How does a binder grip a surface that is greasy in one place and charged right next door? On this glutaredoxin from Lachnospiraceae, a helix with exposed hydrophobic side chains lies beside a strand offering backbone hydrogen bonds and glutamates, and a nanobody had to satisfy both. Every structure and binding outcome described here came from computational prediction, and none was measured.

The target sequence: MRVTLIGSHLCPDTVAAMNRLLAEGAEIEYKDILSCHRDLREYLNLRDNSPVFDEVRGTDRLGVPCFITEDGTVTLDIADVLGHR

The starting nanobody: EVQLQASGGGFVQPGGSLRLSCAASGYTSNFLLMGWFRQAPGKEREFVSAIDVRSGSITYYADSVKGRFTISRDNSKNTVYLQMNSLRAEDTATYYCAPHRVRYSGGPPPSYDYWGQGTQVTVSS

Folding the sequences together gives this model.
């Protein structure tokens, strides 16, 4: 399975998600919002515009890890990534 | 070109320990993770462990090996290790070191699939 993982190496939940996806044999495109402005801008566009982030916007939560499945579905729940396969 | 050589396998009794080594060169700019995989006869190759090659401090493990196996890296020797303790019969497999298929944004997609010969670990009474 192929998935985009958006998060931060300083976020324990991102590290846990990476670990789980590795164990499932996923092909991972990892975007670290603290390592690269391009990744940060992509995340900010999602956080600003995606309905998935409705409960996140206006709070101090980041909404990471964030997953984009191969079909382009955005989710904050790793179960949605793993349950589809 | 990347050269990966896994070594340190052998025969061991259940409960025993082994330390695997992976000597590598040229991989730091193209890989995020270096890892260990294993394949038992009649089974698919499975993820065992990985370490972040830039930091050397973030590590990942399959559930079946957590608490028993420890991945580490010696920066001075460009070598990744897998310390395997409390070995079980289920750990019997050929172990391979390879870069994991994880790419960071803006990097080229992984264009190689390199597994080498591997090293045999046999855990048996």
């Amino acid at each position: 399975m192929r998935v985009t993982l958006i998060g931060s190496h300083l976020c324990p939940d991102t590290v846990a998600a990476m670990n789980r996806l590795l164990a499932e044999g996923a092909e991972i495109e990892y975007k670290d919002i603290l390592s690269c402005h391009r990744d940060l801008r992509e995340y900010l566009n999602l956080r600003d515009n995606s309905p998935v982030f409705d409960e996140v916007r206006g709070t101090d939560r980041l909404g990471v890890p964030c997953f984009i499945t191969e079909d382009g579905t955005v989710t904050l729940d790793i179960a949605d990534v793993l349950g589809h396969r | 070109e990347v050269q990966l050589q896994a070594s340190g396998g052998g025969f061991v009794q259940p409960g025993g320990s082994l330390r695997l080594s992976c000597a590598a060169s040229g991989y730091t700019s193209n890989f995020l993770l270096m890892g260990w995989f294993r394949q038992a006869p009649g089974k698919e190759r499975e993820f065992v462990s990985a370490i972040d090659v830039r930091s050397g401090s973030i590590t990942y493990y399959a559930d079946s090996v957590k608490g028993r196996f420890t991945i580490s890296r010696d920066n001075s020797k460009n070598t990744v290790y897998l310390q395997m303790n409390s070995l079980r019969a289920e750990d019997t497999a050929t172990y391979y070191c390879a870069p994991h298929r994880v790419r960071y944004s803006g990097g080229p997609p992984p264009s190689y699939d390199y597994w080498g010969q591997g090293t045999q670990v046999t855990v048996s009474s």

Numbering runs sequentially along each chain and follows no antibody scheme. Edited residues always belong to the binder, and the residues they touch belong to the target.

At the start, the binder's Leu33, Phe47, Tyr60 and His100 gathered around Leu22 on the target helix. CDR3 ran alongside the target strand, pairing backbone to backbone with Ile28 and Tyr30. This design was the first incumbent, the running best on which a trial was built and against which it was judged.

The first trial was Ile58Ser + Arg103Asn + Ser105Gly. Ile58, in CDR2, rested on Val15. In CDR3, Arg103 paired with the strand and formed a salt bridge to Glu29, while Ser105 lay against Lys31 and hydrogen-bonded to Tyr30 and Asp39. The variant underperformed badly in silico, with no reliable placement on the target. Shortening three contacting side chains at once probably removed too much support.

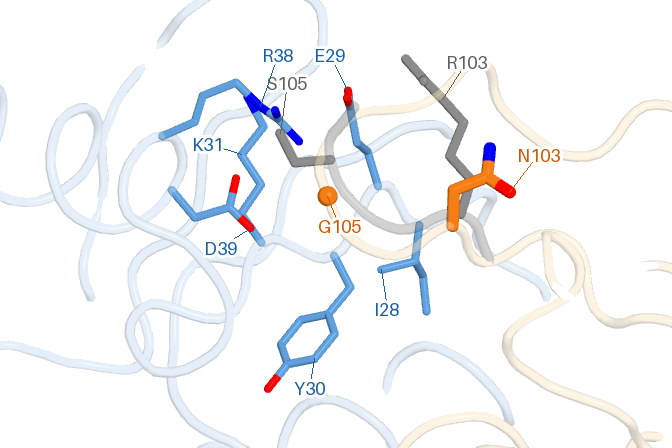
Ser105Gly and Arg103Asn near target Ile28 to Lys31, Arg38 and Asp39, with old side chains gray, new ones orange and target residues blue. These views use one predicted model apiece and draw its polar contacts as dashes; the text counts only contacts that most of the models share.

Trial 2 combined Leu32Phe + His100Arg + Gly106Gln. Leu32, in CDR1, leaned on Tyr30, while in CDR3 His100 met Leu22 and Gly106 grazed Arg38. The result was a far poorer predicted binder, lacking a dependable pose. A charged arginine beside hydrophobic Leu22 was one plausible cause.

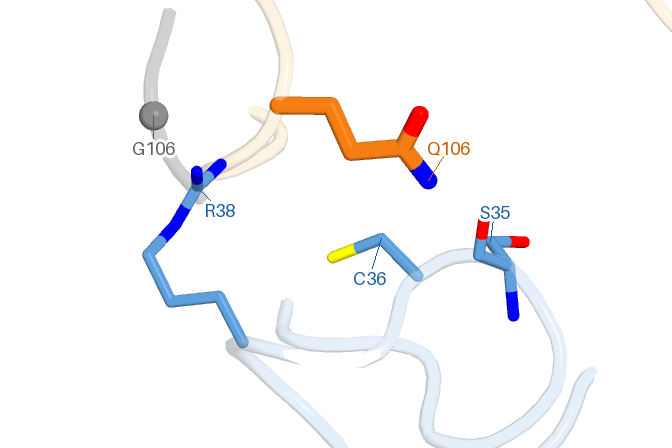
Gly106Gln beside target Ser35, Cys36 and Arg38.

Trial 3, Ile58Val + Arg103Tyr + Ser105Asp, revisited the residues touching Val15, Glu29 and Lys31. Predicted binding was essentially unchanged, and the incumbent stayed. Val58 only brushed His9. Tyr103 lost the salt bridge but lay against Glu27 and kept the backbone pairing, while Asp105 traded serine's contacts for a salt bridge to Arg38. Gains and losses may have cancelled.

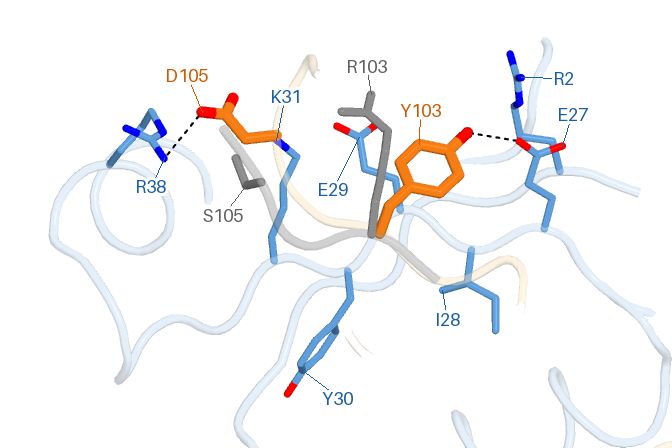
Arg103Tyr and Ser105Asp with target Glu27 to Lys31 and Arg38.

Trial 4 stayed within CDR3: His100Leu + Arg101Lys + Tyr104Leu. His100 sat against Leu22, Arg101 made a salt bridge to Glu27 and a backbone bond to Ile28, and Tyr104 skimmed Tyr30. The modelled interface improved, and all three edits passed into the new incumbent. Each new residue kept its predecessor's partners, so the contacts alone did not explain the gain. Leucine may have suited greasy Leu22 better than polar histidine did, though that edit was never isolated.

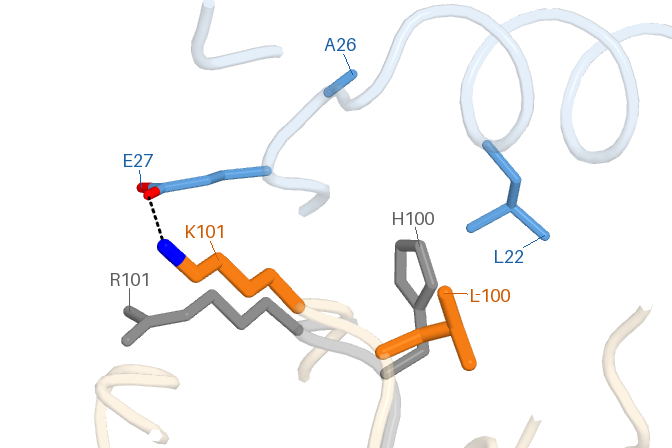
Arg101Lys and His100Leu with target Leu22, Ala26 and Glu27.

Next came Thr59Val + Val102Gly. Thr59, in CDR2, scarcely reached Asn19, whereas Val102, in CDR3, nestled against both Met18 on the helix and Ile28 on the strand. The pair was predicted to diminish binding sharply, and no trustworthy complex emerged. Glycine probably left a hydrophobic gap and loosened the loop.

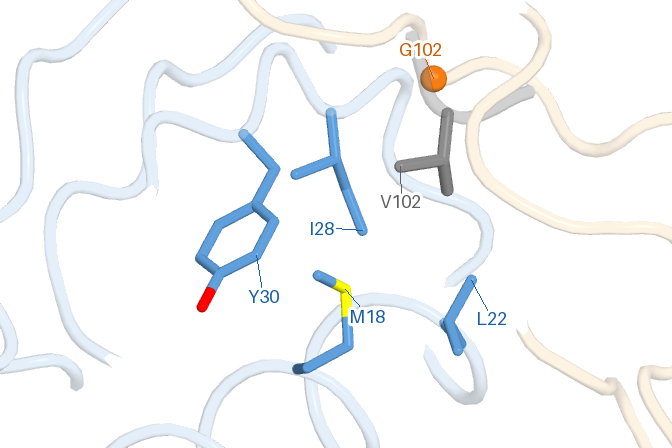
Val102Gly among target Met18, Leu22, Ile28 and Tyr30.

Trial 6 was Ala50Pro + Leu100Tyr + Lys101Arg. Ala50, in CDR2, lightly touched Leu22, Leu100 pressed against it, and Lys101 held Glu27. This variant was expected to be a much weaker binder and could not be placed with confidence. Arginine had already served at 101, so suspicion fell on proline's backbone constraint or tyrosine's bulk.

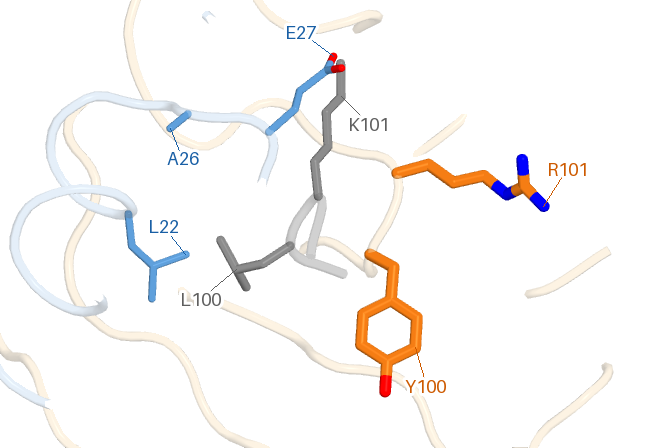
Lys101Arg and Leu100Tyr, laid onto the earlier design's pose, near target Leu22, Ala26 and Glu27.

In trial 7, Ile58Leu + Val102Asn changed an isoleucine that by now only grazed His9 and the valine lying against Met18 and Ile28. The modelled interface deteriorated severely, leaving no credible pose. Burying asparagine's amide among hydrophobic groups would be costly, which may have been the reason.

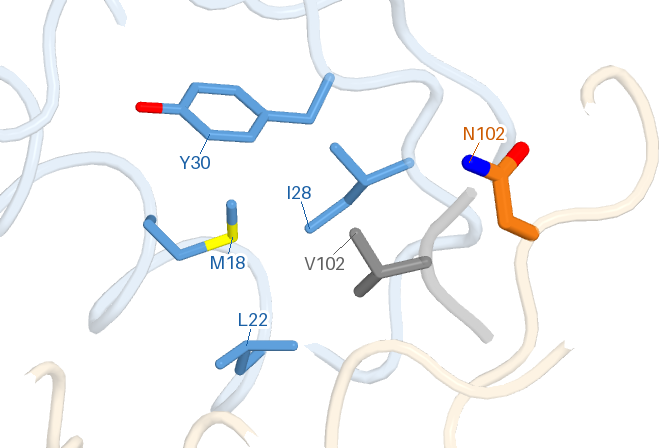
Val102Asn, superimposed on the earlier design's pose, among target Met18, Leu22, Ile28 and Tyr30.

Trial 8, Thr59Val + Val102Ile, again altered the light contact with Asn19 and the packing against Met18 and Ile28. It gave a poorer predicted binder. Val59 still skimmed Asn19, Ile102 kept valine's partners and added Leu22, and the binder's Leu32 settled against Tyr30, so extra contact did not mean a better fit. Trial 5 differed only in having glycine at 102 and fared worse, suggesting that this spot needed hydrophobic filling. Isoleucine may have overfilled it, or Thr59Val may have carried its own cost.

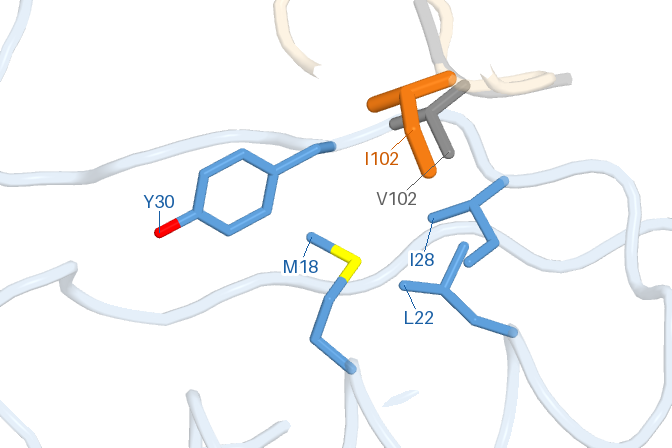
Val102Ile with target Met18, Leu22, Ile28 and Tyr30.

Trial 9 changed three neighbours, Val102Glu + Arg103Leu + Leu104Ile. The valine contacted Met18 and Ile28, the arginine bridged to Glu29, and the leucine brushed Tyr30. The design underperformed by a wide margin in silico, with its position unresolved. A carboxylate in valine's hydrophobic niche was a likely burden, perhaps compounded by losing the salt bridge.

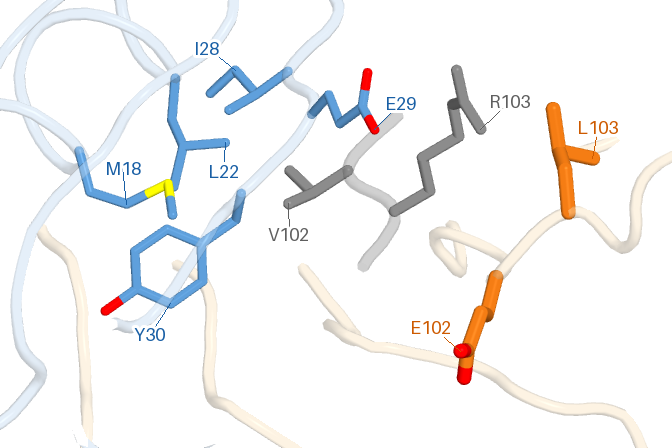
Arg103Leu and Val102Glu, laid onto the earlier design's pose, near target Met18, Leu22 and Ile28 to Tyr30.

Val102Ile + Ser105Glu followed. Val102 sat on Met18 and Ile28, while Ser105 touched Lys31 and bonded to the backbone of Tyr30. These edits were predicted to diminish binding greatly, and no convincing pose remained. Since Ile102 had kept a pose in trial 8, glutamate looked the likelier culprit. The shorter aspartate had been tolerated at 105, though in different company.

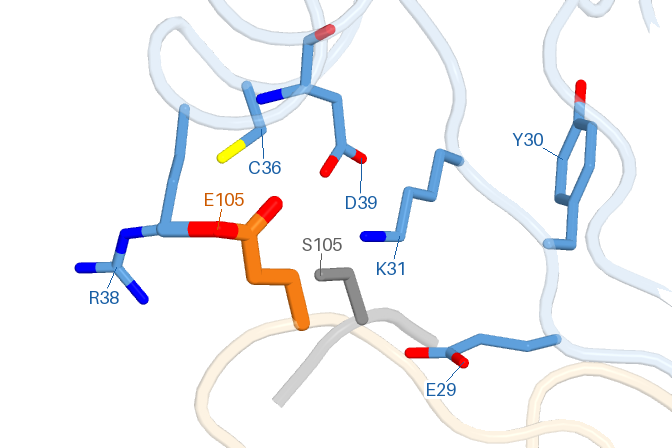
Ser105Glu near target Glu29 to Lys31, Arg38 and Asp39.

Trial 11 was Leu32Phe + Thr59Ile + Arg103Leu. Leu32 and Thr59 made glancing contact with Tyr30 and Asn19 respectively, and Arg103 held the strand backbone and Glu29. A much weaker binder was expected, with no reliable docking. Leucine could not replace arginine's charge, but neither could the tyrosine tolerated earlier, so added bulk at 32 or 59 may also have mattered.

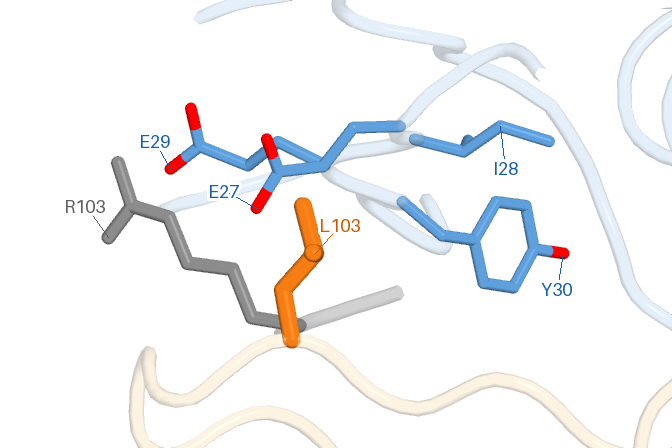
Arg103Leu alongside target Glu27 to Tyr30.

Trial 12, Asn30Arg + Ser55Gly, changed a CDR1 residue and a CDR2 residue, neither in steady contact with the target. The variant outperformed the incumbent in silico and replaced it, carrying both edits forward. The new residues made no lasting contact either. Elsewhere, the binder's Ile58 now packed against His9 and Val15, while its Ser105 lost the backbone bond to Tyr30. An indirect effect on loop shape was possible, but the contacts gave no clear explanation.

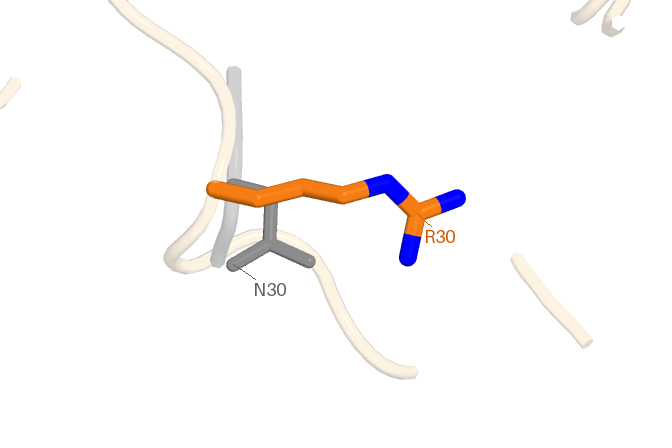
Asn30Arg, with no target residue close enough to be drawn.

Then came Leu33Trp + Lys101Leu. Leu33, in CDR1, rested on Leu22, and Lys101 paired with Glu27 and the backbone of Ile28. The modelled interface deteriorated drastically, and the placement became uncertain. Tryptophan may have crowded Leu22, while leucine offered Glu27 no counter-charge.

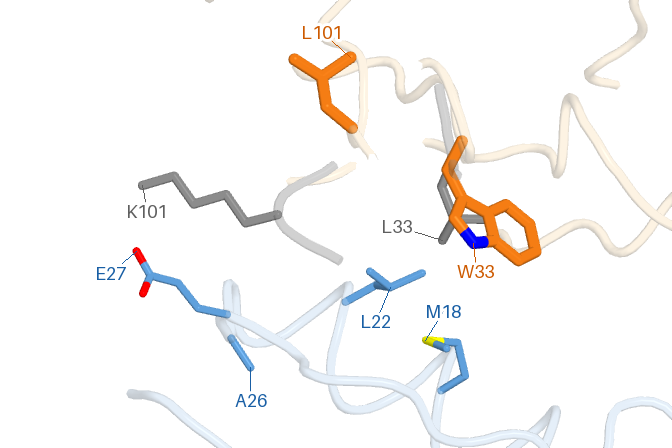
Lys101Leu and Leu33Trp, overlaid on the earlier design's pose, with target Met18, Leu22, Ala26 and Glu27.

Trial 14 brought Leu32Trp + Ile58His + Ser105Tyr. Leu32 grazed Tyr30, Ile58 covered His9 and Val15, and Ser105 touched Lys31 while its backbone bonded to Arg38. This was a far poorer predicted binder, without a well-defined pose. Three new rings may have been more than the edges of the site could accommodate.

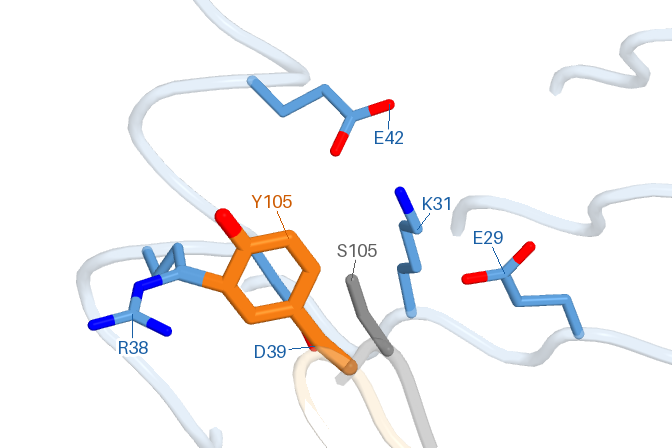
Ser105Tyr near target Glu29, Lys31, Arg38, Asp39 and Glu42.

In trial 15, Leu33Phe + Leu104Ile + Ser105Val replaced a partner of Leu22, a residue skimming Glu29 and Tyr30, and the serine beside Lys31 and Arg38. The combination underperformed heavily in silico and yielded no dependable complex. Crowding at 33 was again plausible, as was strain from adjacent beta-branched residues in CDR3.

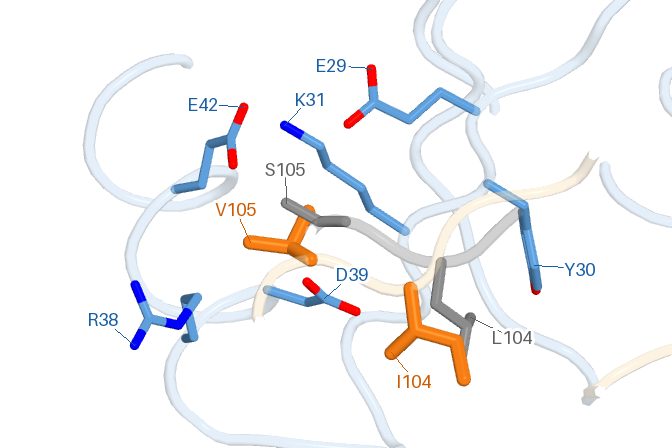
Ser105Val and Leu104Ile with target Glu29 to Lys31, Arg38 and Asp39.

Trial 16 was Leu32Phe + Arg103Lys. Leu32 lay at the fringe of Tyr30, and Arg103 paired with the strand and leaned on Glu29. The variant was expected to be a far weaker binder, although it retained a pose. Phe32 packed against Tyr30 and Lys103 kept arginine's contacts, but the binder's Ile58 lost Val15. Every variant with an aromatic residue at 32 had fared badly, so the ring may have nudged the binder away from the helix, though it was never tested alone.

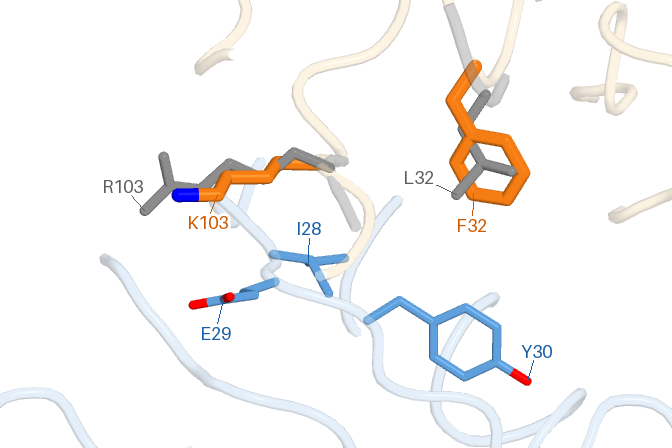
Arg103Lys and Leu32Phe beside target Ile28, Glu29 and Tyr30.

Trial 17 combined Ile58Ser + Lys101Arg + Leu104Met. Ile58 sat on His9 and Val15, Lys101 bridged to Glu27, and Leu104 brushed Glu29 and Tyr30. The modelled interface deteriorated. Arg101 preserved lysine's contacts and Met104 settled onto Tyr30, but Ser58 hardly reached Val15. Lost hydrophobic cover at 58 seemed the simplest reading.

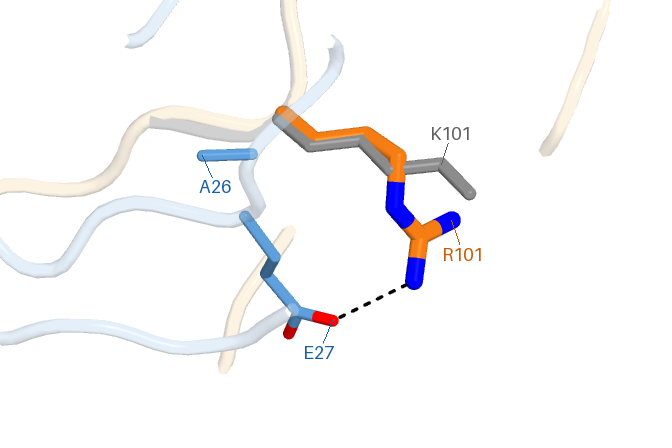
Lys101Arg with target Ala26 and Glu27.

Trial 18 was Leu33Asn + Lys101Glu + Arg103Phe, at residues whose side chains met Leu22, Glu27 and Glu29 respectively. It was predicted to diminish binding severely, and no secure pose was found. Glutamate at 101 probably repelled Glu27, and asparagine would have been a poor companion for Leu22.

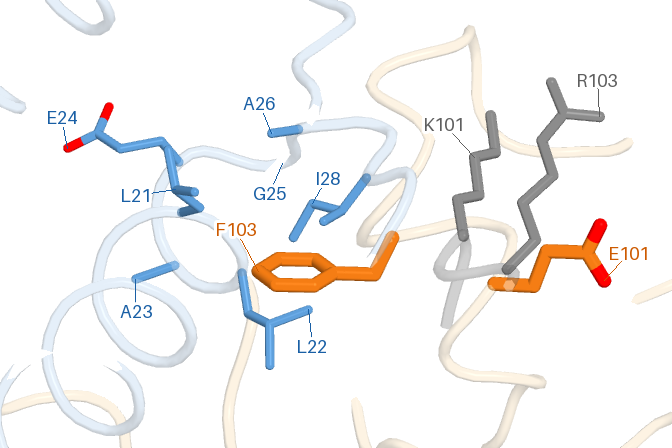
Arg103Phe and Lys101Glu, laid onto the earlier design's pose, near target Leu21 to Ala26 and Ile28.

The best design overall was the incumbent from trial 12, carrying Asn30Arg + Ser55Gly + His100Leu + Arg101Lys + Tyr104Leu. It was a far better predicted binder than the start, although its interface was modelled with only moderate confidence.

Its sequence: EVQLQASGGGFVQPGGSLRLSCAASGYTSRFLLMGWFRQAPGKEREFVSAIDVRGGSITYYADSVKGRFTISRDNSKNTVYLQMNSLRAEDTATYYCAPLKVRLSGGPPPSYDYWGQGTQVTVSS

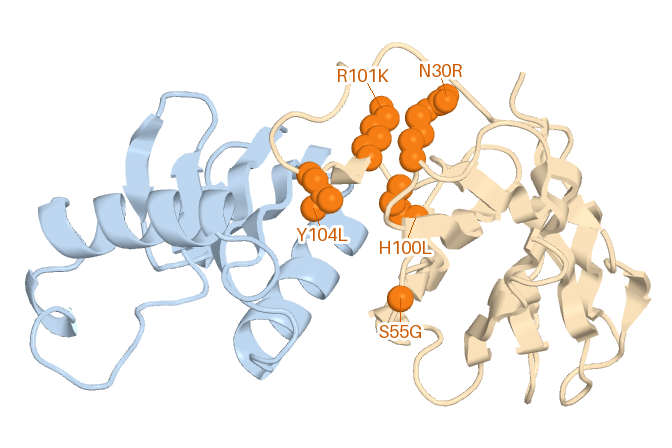
The whole final complex, with the target pale blue, the binder pale orange and side chains that differ from the start as orange spheres.

So what did this target want? Edits always came in groups, so the lessons for single positions remain inferences. The predictions favored a hydrophobic cluster around target Leu22, with medium-sized aliphatic residues at binder positions 33 and 100, and a compact valine at 102 against Met18 and Ile28. The binder's Ile58 extended this cover to His9 and Val15. Its framework residues Phe47, Tyr60 and Tyr61 also held the helix, but were never varied.

Along the target strand, the predictions favored backbone pairing through binder positions 101 and 103, with lysine or arginine at 101 facing Glu27. Arginine at 103 and serine at 105 were retained, although tyrosine and aspartate were tolerated together. Edits away from the contact surface were also worth exploring. The predictions argued against aromatic bulk at 32 and 33, arginine or tyrosine at 100, loss of the positive charge at 101, serine at 58, large side chains at 105, and anything that left 102 empty, polar or charged.